User: I have a nanobody designed against the GCN5 N-acetyltransferase of Paeniclostridium sordellii.

Target: MESLFSCFDKFNAGNYIIRHINENDYEDIYSIYGDAEVMKYDIGNLLKSLDEAKNSIETIHRGILNKWFIRWAIIDKYTYEFIGTIAFHHFEFDKHKVQIGYNLKKSYWRRGIMSDVLKLTIDYLQSNSLLETIEASIDDENVASVKLVEKLGFKLSNRENNKLIFTKKLI

Starting design: EVQLVESGGGLVQAGGSLRLFCAASGFTLSDYDMAWLRQAPGKRREWVALINWRGDTNYADSVKDRFTISRDNAKNTVSLQMNSLKPEDTAIYFCARVNGSIFPLWGQGTQVTVSS

In silico complex, binder last:
């Protein structure tokens, strides 16, 4: 799993490119995380300014440097538009386990995009990181995200307050 | 309602110490990474210290070995012990909740002023 924090160029996930987030992405970061509909189930983390987006990128870079968490950009392969992010956090290196998070710009919802990206990204991780278990913590009212992870073979494994914990075993 | 409330700031002479506190409510602290950031007059907000959900810590180079971040998950609090304070440590200090991402609930901040 520690290899995930190493430098890599980029990789293809079908019609999408997955790459590191850089300083020039701050406007796209704000367009996603400053949108209250995108952040409906995480409204306490809503960005309020472009400066907060720049600070978020610094936090992402610090997380990668310390091997605490990762957030990668999802790029449309043909238009080069920044359309969303995928994240890995709460690493348990001794158990080969990680939690995933993801967000997509609202205009890209309901097209099967995140399902495709997640499937191919999980395949990439499995091939490159000795990952055994992936978890997702999802607000119990977030029906769309629940359906998405169920479609990807995740199973409900626990409930904590208003959060549903879904688990996918890779081996 | 999710809230973070910072306290413990004040005026202190160079070389002195302060301890900042952050009280969290509306969420379970143990599920999150936590941070302290600061903003000096006329400058951008900068990170100071991070503590992950397992208790591992990381510091900005400018405060390393002088500041200590800690968490008390039972009391839902985070603290920042600041020793050997310098005038350049003068800033508003903010506690922040971090979850692999993206910013961060934070509070109103607490002023720390270090006189020379």
């Amino acid at each position: 799993m520690e290899s995930l924090f190493s430098c890599f160029d980029k990789f293809n996930a079908g019609n999408y490119i997955i790459r590191h987030i850089n300083e020039n992405d701050y406007e796209d970061i704000y367009s996603i995380y400053g949108d209250a509909e995108v952040m409906k189930y995480d409204i306490g983390n809503l960005l309020k300014s472009l400066d907060e987006a720049k600070n978020s990128i610094e936090t992402i870079h610090r997380g990668i440097l310390n091997k605490w968490f990762i957030r990668w950009a999802i790029i449309d392969k043909y238009t080069y538009e920044f359309i969303g992010t995928i994240a890995f956090h709460h690493f348990e290196f001794d158990k080969h386990k990680v939690q995933i998070g993801y967000n997509l710009k609202k205009s890209y919802w309901r097209r099967g995009i995140m399902s495709d990206v997640l499937k191919l990204t999980i395949d990439y991780l499995q091939s490159n990181s000795l990952l055994e278990t992936i978890e997702a913590s999802i607000d119990d009212e977030n029906v769309a995200s629940v359906k998405l992870v169920e479609k990807l073979g995740f199973k409900l494994s626990n409930r904590e307050n208003n959060k549903l914990i879904f688990t996918k075993k890779l081996i | 309602e999710v809230q973070l409330v910072e306290s413990g700031g004040g005026l202190v002479q160079a070389g002195g110490s302060l301890r900042l506190f952050c009280a969290a409510s509306g969420f379970t602290l143990s599920d999150y990474d936590m941070a302290w950031l600061r903003q000096a007059p006329g400058k951008r907000r900068e990170w100071v210290a991070l503590i992950n959900w397992r208790g591992d810590t990381n510091y900005a180079d400018s405060v390393k070995d002088r500041f200590t971040i800690s968490r008390d998950n039972a009391k839902n609090t985070v603290s920042l012990q600041m020793n050997s304070l310098k005038p350049e440590d003068t800033a508003i200090y903010f506690c922040a909740r971090v979850n692999g991402s993206i910013f961060p609930l934070w509070g109103q901040g607490t002023q720390v002023t270090v006189s020379s």

How does it sit?

Expert: Its CDR2 lies against target Trp68, His90 and Glu92. In CDR3, Ile102 nestles among target Tyr33, Ser56, Ile60 and Arg71, while Phe103 meets target Leu47 and Ser56. Framework Trp47 leans on target Arg62.

Numbering is sequential along each chain, not an antibody scheme. All structures and binding effects here are computed, not measured in a laboratory.

User: The first trial is G100D, at a CDR3 glycine that grazes target Arg71 and His89. What happens?

Expert: Predicted affinity is about unchanged, so the starting design remains the current lead. Asp100 hydrogen-bonds to target His89 and, through its backbone, Arg71. Binder Arg54 loses its salt bridge to target Asp94, which may offset this.

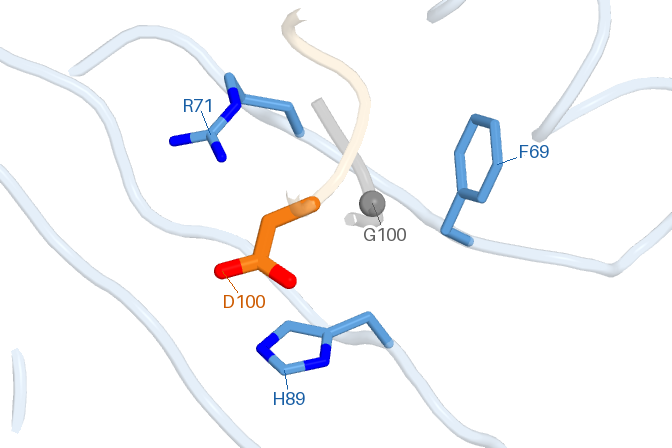
G100D, with the old residue gray, the new one orange, and target Phe69, Arg71 and His89 blue. Only one of the repeated predictions is pictured each time, with dashes for its possible hydrogen bonds; the text goes by what most predictions agree on, which may be fewer bonds.

User: What about I51L in CDR2, where isoleucine only brushes target Trp68?

Expert: It scores about level and is set aside. Leu51 makes no consistent target contact, suggesting that this position contributes little directly.

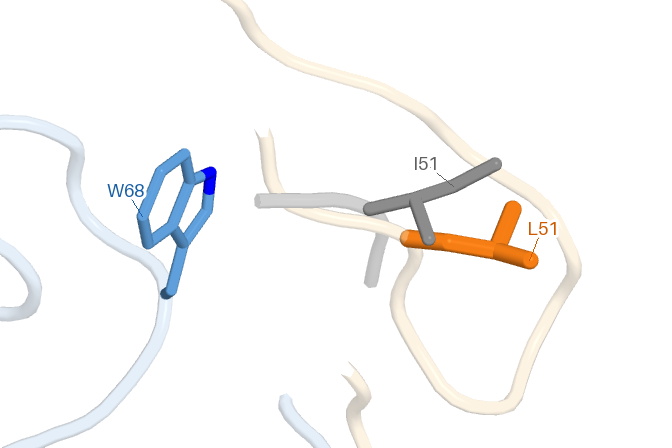
I51L with target Trp68.

User: CDR2's Asp56 also skims target Trp68. How does D56N fare?

Expert: It is predicted to bind worse. Asn56 just reaches target Glu92, and binder Arg44 leaves target Lys54. These contacts don't clearly explain the decline.

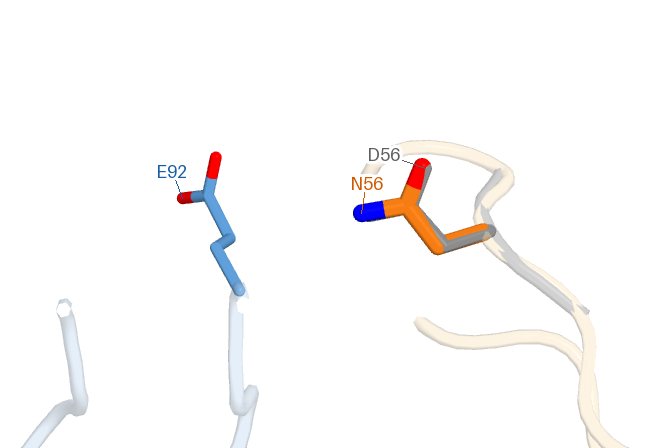
D56N with target Glu92, the old binder overlaid on the new pose.

User: And S101G? This CDR3 serine lightly contacts target Ser56, Thr59, Phe69 and Arg71.

Expert: Predicted affinity increases, making this the current lead. Gly101 still makes only glancing contacts, but framework Arg45 gains a salt bridge to target Glu52, and Trp47 a backbone hydrogen bond to target Asn55. Removing the side chain may let the nanobody settle more comfortably.

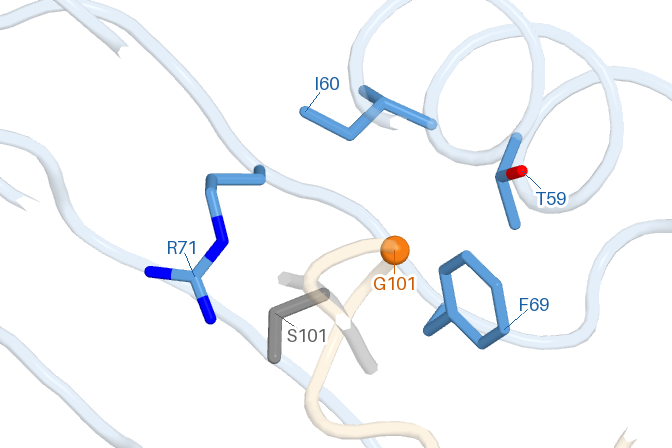
S101G with target Thr59, Ile60, Phe69 and Arg71.

User: What does Y32Q do in CDR1, where tyrosine scarcely meets target His90?

Expert: Predicted binding is much the same, and the swap isn't kept. Glutamine meets that histidine just as faintly, so the ring probably adds little.

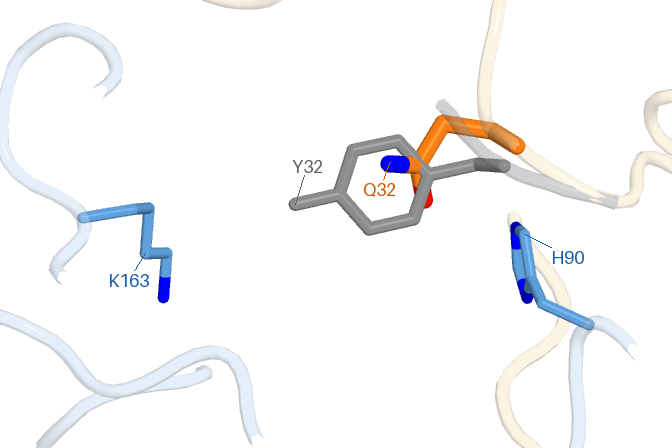
Y32Q with target His90 and Lys163.

User: Next door, Asp31 hydrogen-bonds through its backbone to target His90 and lies near the similarly charged Glu160. What about D31W?

Expert: It scores on a par with the current lead, so Asp31 stays. Tryptophan keeps the backbone bond and rests against target Glu160. The charge repulsion apparently costs little.

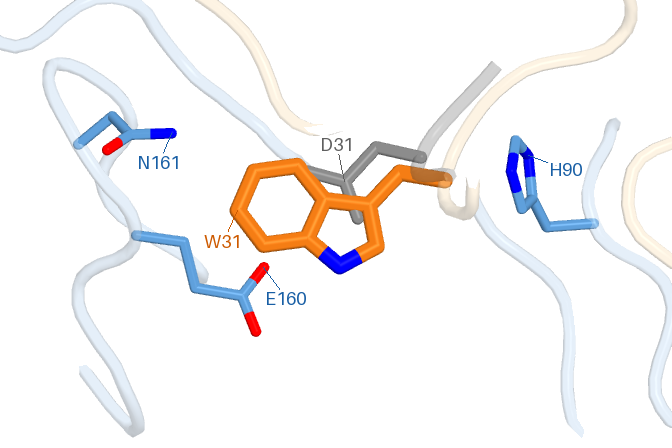
D31W with target His90, Glu160 and Asn161.

User: CDR2's Trp53 lies across target His90 and Glu92. How does W53T compare?

Expert: It is a poorer predicted binder. Thr53 retains target His90 but loses Glu92, probably because it is too short to span both as the indole ring does.

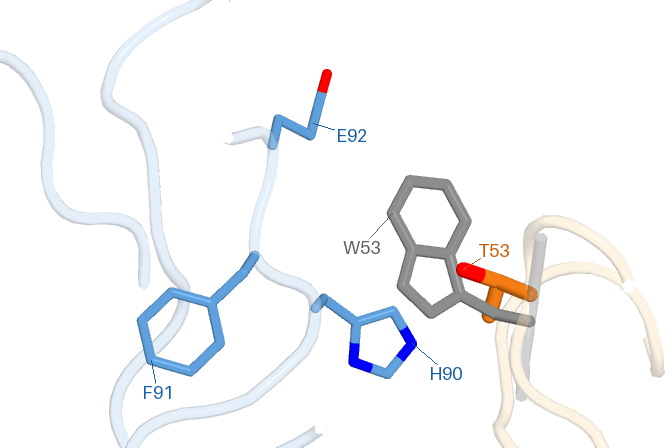
W53T with target His90, Phe91 and Glu92.

User: In CDR3, Gly101 grazes target Ser56, Thr59, Ile60 and Phe69. What happens with G101Y?

Expert: The swap is expected to reduce affinity. Tyr101 presses against target Tyr33 and Arg71, but the framework loses contacts with target Asp51, Glu52 and Asn55. Accommodating the ring may disturb the nanobody's seating.

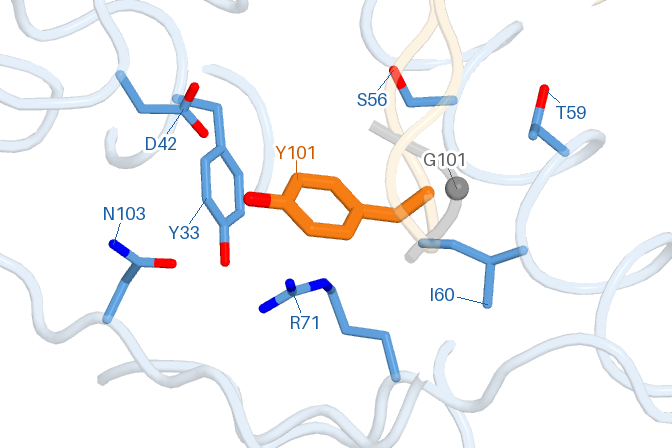
G101Y with target residues including Tyr33, Ser56, Ile60 and Arg71.

User: And N99P? The backbone of this CDR3 asparagine hydrogen-bonds to target Arg71.

Expert: It scores below the current lead. Pro99 loses that bond, and binder Trp47 loses its bond to target Asn55. Proline restricts backbone angles, which may hold this version of the loop in a less suitable shape.

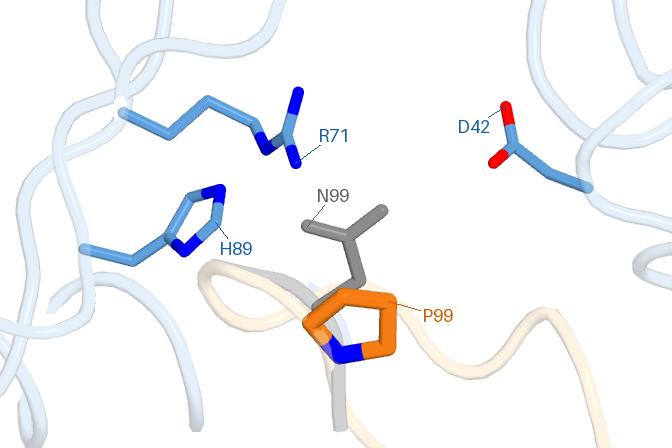
N99P with target Asp42, Arg71 and His89.

User: What about G101D, at the glycine that skims target Ser56, Thr59, Ile60 and Phe69?

Expert: Predicted affinity decreases sharply. Asp101 forms a salt bridge with target Arg71 but also approaches the negatively charged Asp42. The pose shifts, and the framework again loses target Asp51, Glu52 and Asn55. Since serine, tyrosine and aspartate all trail glycine, space or backbone freedom probably matters here, with repulsion an added penalty.

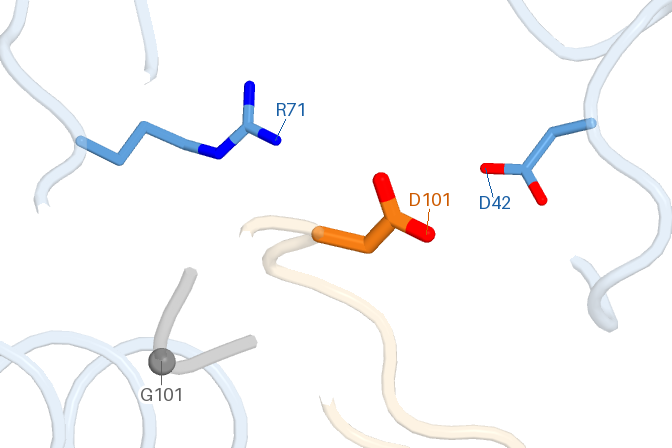
G101D with target Asp42 and Arg71, the old binder overlaid on the new pose.

User: CDR3's Pro104 shares a backbone-to-backbone hydrogen bond with target Asn45. What does P104G do?

Expert: It is predicted to bind better, and joins S101G in the current lead. The Gly104 backbone bonds to target Lys48 instead. Binder Arg97 gains a salt bridge to target Asp42, although binder Trp106 lets go of target Asn45. A more flexible loop may reach these new partners more easily.

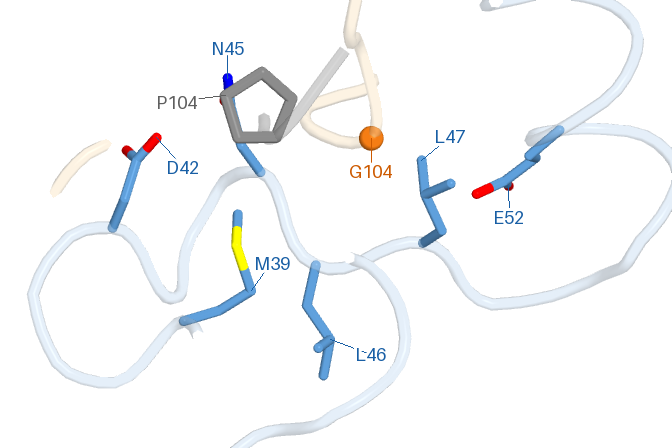
P104G with target residues including Asp42, Asn45, Leu47 and Glu52.

User: Binder Asn99 now hydrogen-bonds to target Asp42 as well as Arg71. How does N99P fare here?

Expert: Predicted affinity holds about steady, so Asn99 stays. This time Pro99 keeps the backbone bond to target Arg71 and rests against Asn45. Binder Gly104 may give the loop enough slack to accept proline, so a swap's effect can depend on its neighbours.

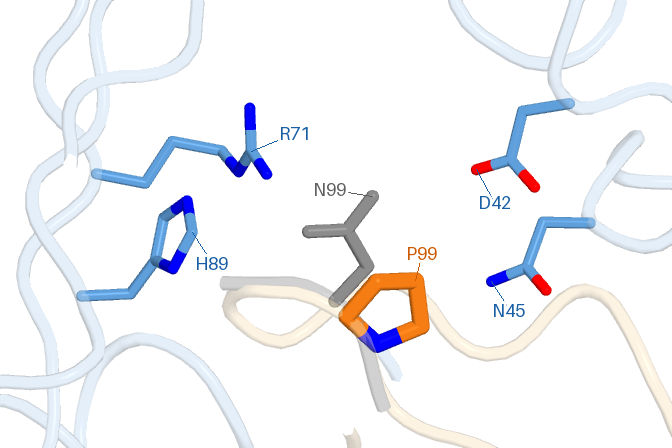
N99P with target Asp42, Asn45, Arg71 and His89.

User: CDR2's Asn58 sits against target Asn66 and Trp68. What about N58D?

Expert: This scores above the current lead and is carried forward. Asp58 stays against target Trp68, hydrogen-bonds to Asn66 and adds a salt bridge to Arg62. Aspartate has nearly the same shape as asparagine, so the complementary charge is the likely benefit.

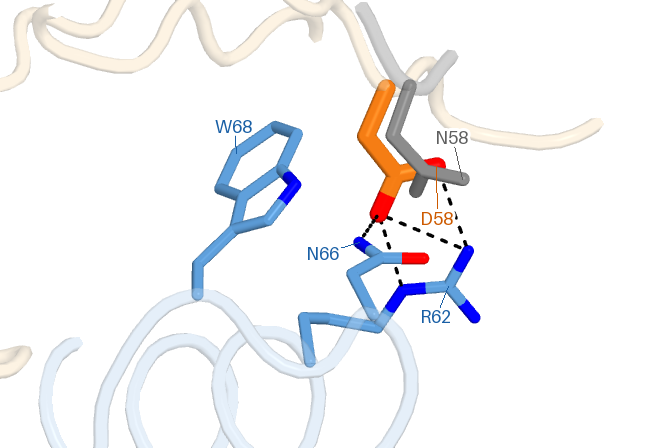
N58D with target Arg62, Asn66 and Trp68.

User: And L50F, where CDR2's leucine contacts target Thr59, Arg62 and Trp68?

Expert: The result is a poorer predicted binder. Phe50 trades target Arg62 for Phe69, while binder Trp47 and Arg97 lose contacts elsewhere. The flat, larger ring probably fits this spot less well than leucine.

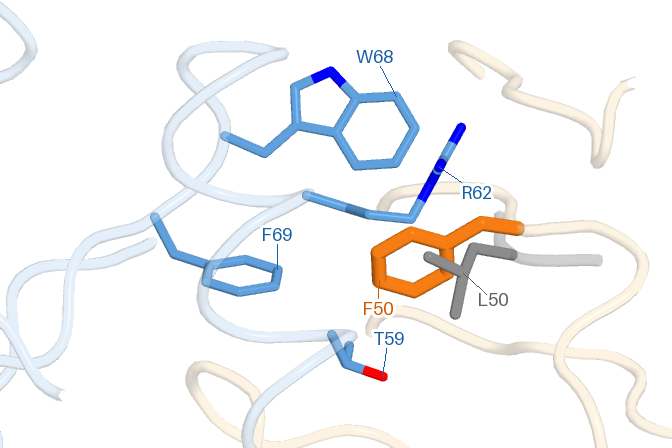
L50F with target Thr59, Arg62, Trp68 and Phe69.

User: CDR3's Phe103 now lies along target Asn55, Ser56 and Thr59, with a backbone hydrogen bond to Ser56. What does F103I do?

Expert: It is expected to enhance affinity and becomes the current lead. Ile103 keeps the backbone bond and the contact with target Thr59, which binder Val98 now also touches. A smaller, branched side chain may suit this helix face, but other contacts disappear, so the explanation is uncertain.

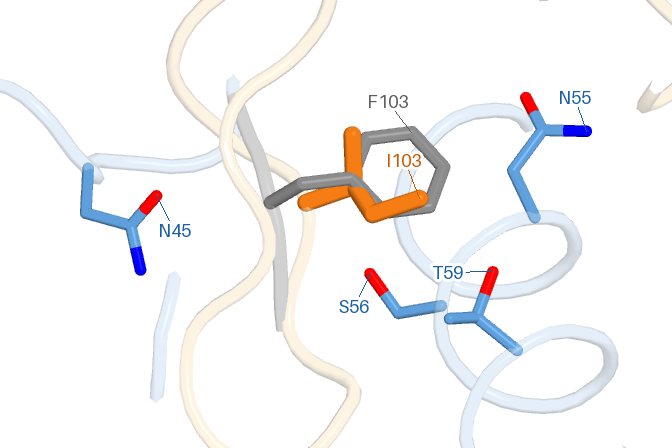
F103I with target Asn45, Asn55, Ser56 and Thr59.

User: Which design is best overall, and what does this target want?

Expert: The design carrying N58D/S101G/F103I/P104G is best, and is predicted to bind far better than the start.

Final design: EVQLVESGGGLVQAGGSLRLFCAASGFTLSDYDMAWLRQAPGKRREWVALINWRGDTDYADSVKDRFTISRDNAKNTVSLQMNSLKPEDTAIYFCARVNGGIIGLWGQGTQVTVSS

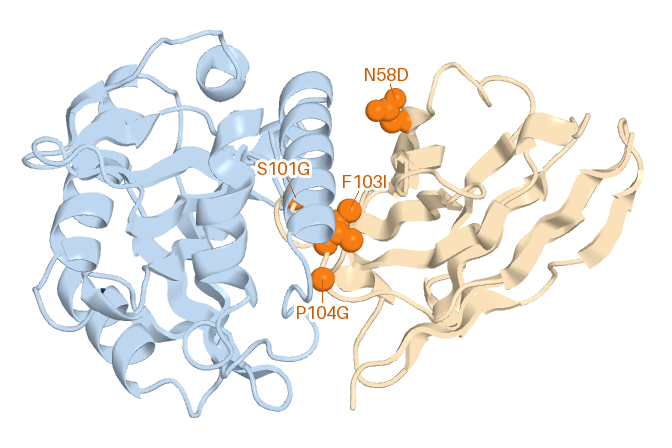
The final complex, with the target pale blue, the binder pale orange and side chains that differ from the start as orange spheres.

In CDR2, the predictions favor a broad aromatic at 53 spanning target His90 and Glu92, leucine at 50 against target Arg62 and Trp68, and an acid at 58 paired with target Arg62.

In CDR3, they favor glycine at 101 and 104, and isoleucine at 103 against target Thr59. Backbone hydrogen bonds tie the loop to target Lys48, Ser56 and Arg71. Hydrophobic Val98 and Ile102 also carry the modelled interface, as do Arg97 and framework Arg44 opposite target acids, though no trial varies them.

The predictions disfavor bulk or negative charge at binder position 101, threonine at 53, phenylalanine at 50, asparagine at 56, and proline at 99 while Pro104 remains. Overall, they favor a compact, flexible CDR3 and charges that suit all their target neighbours.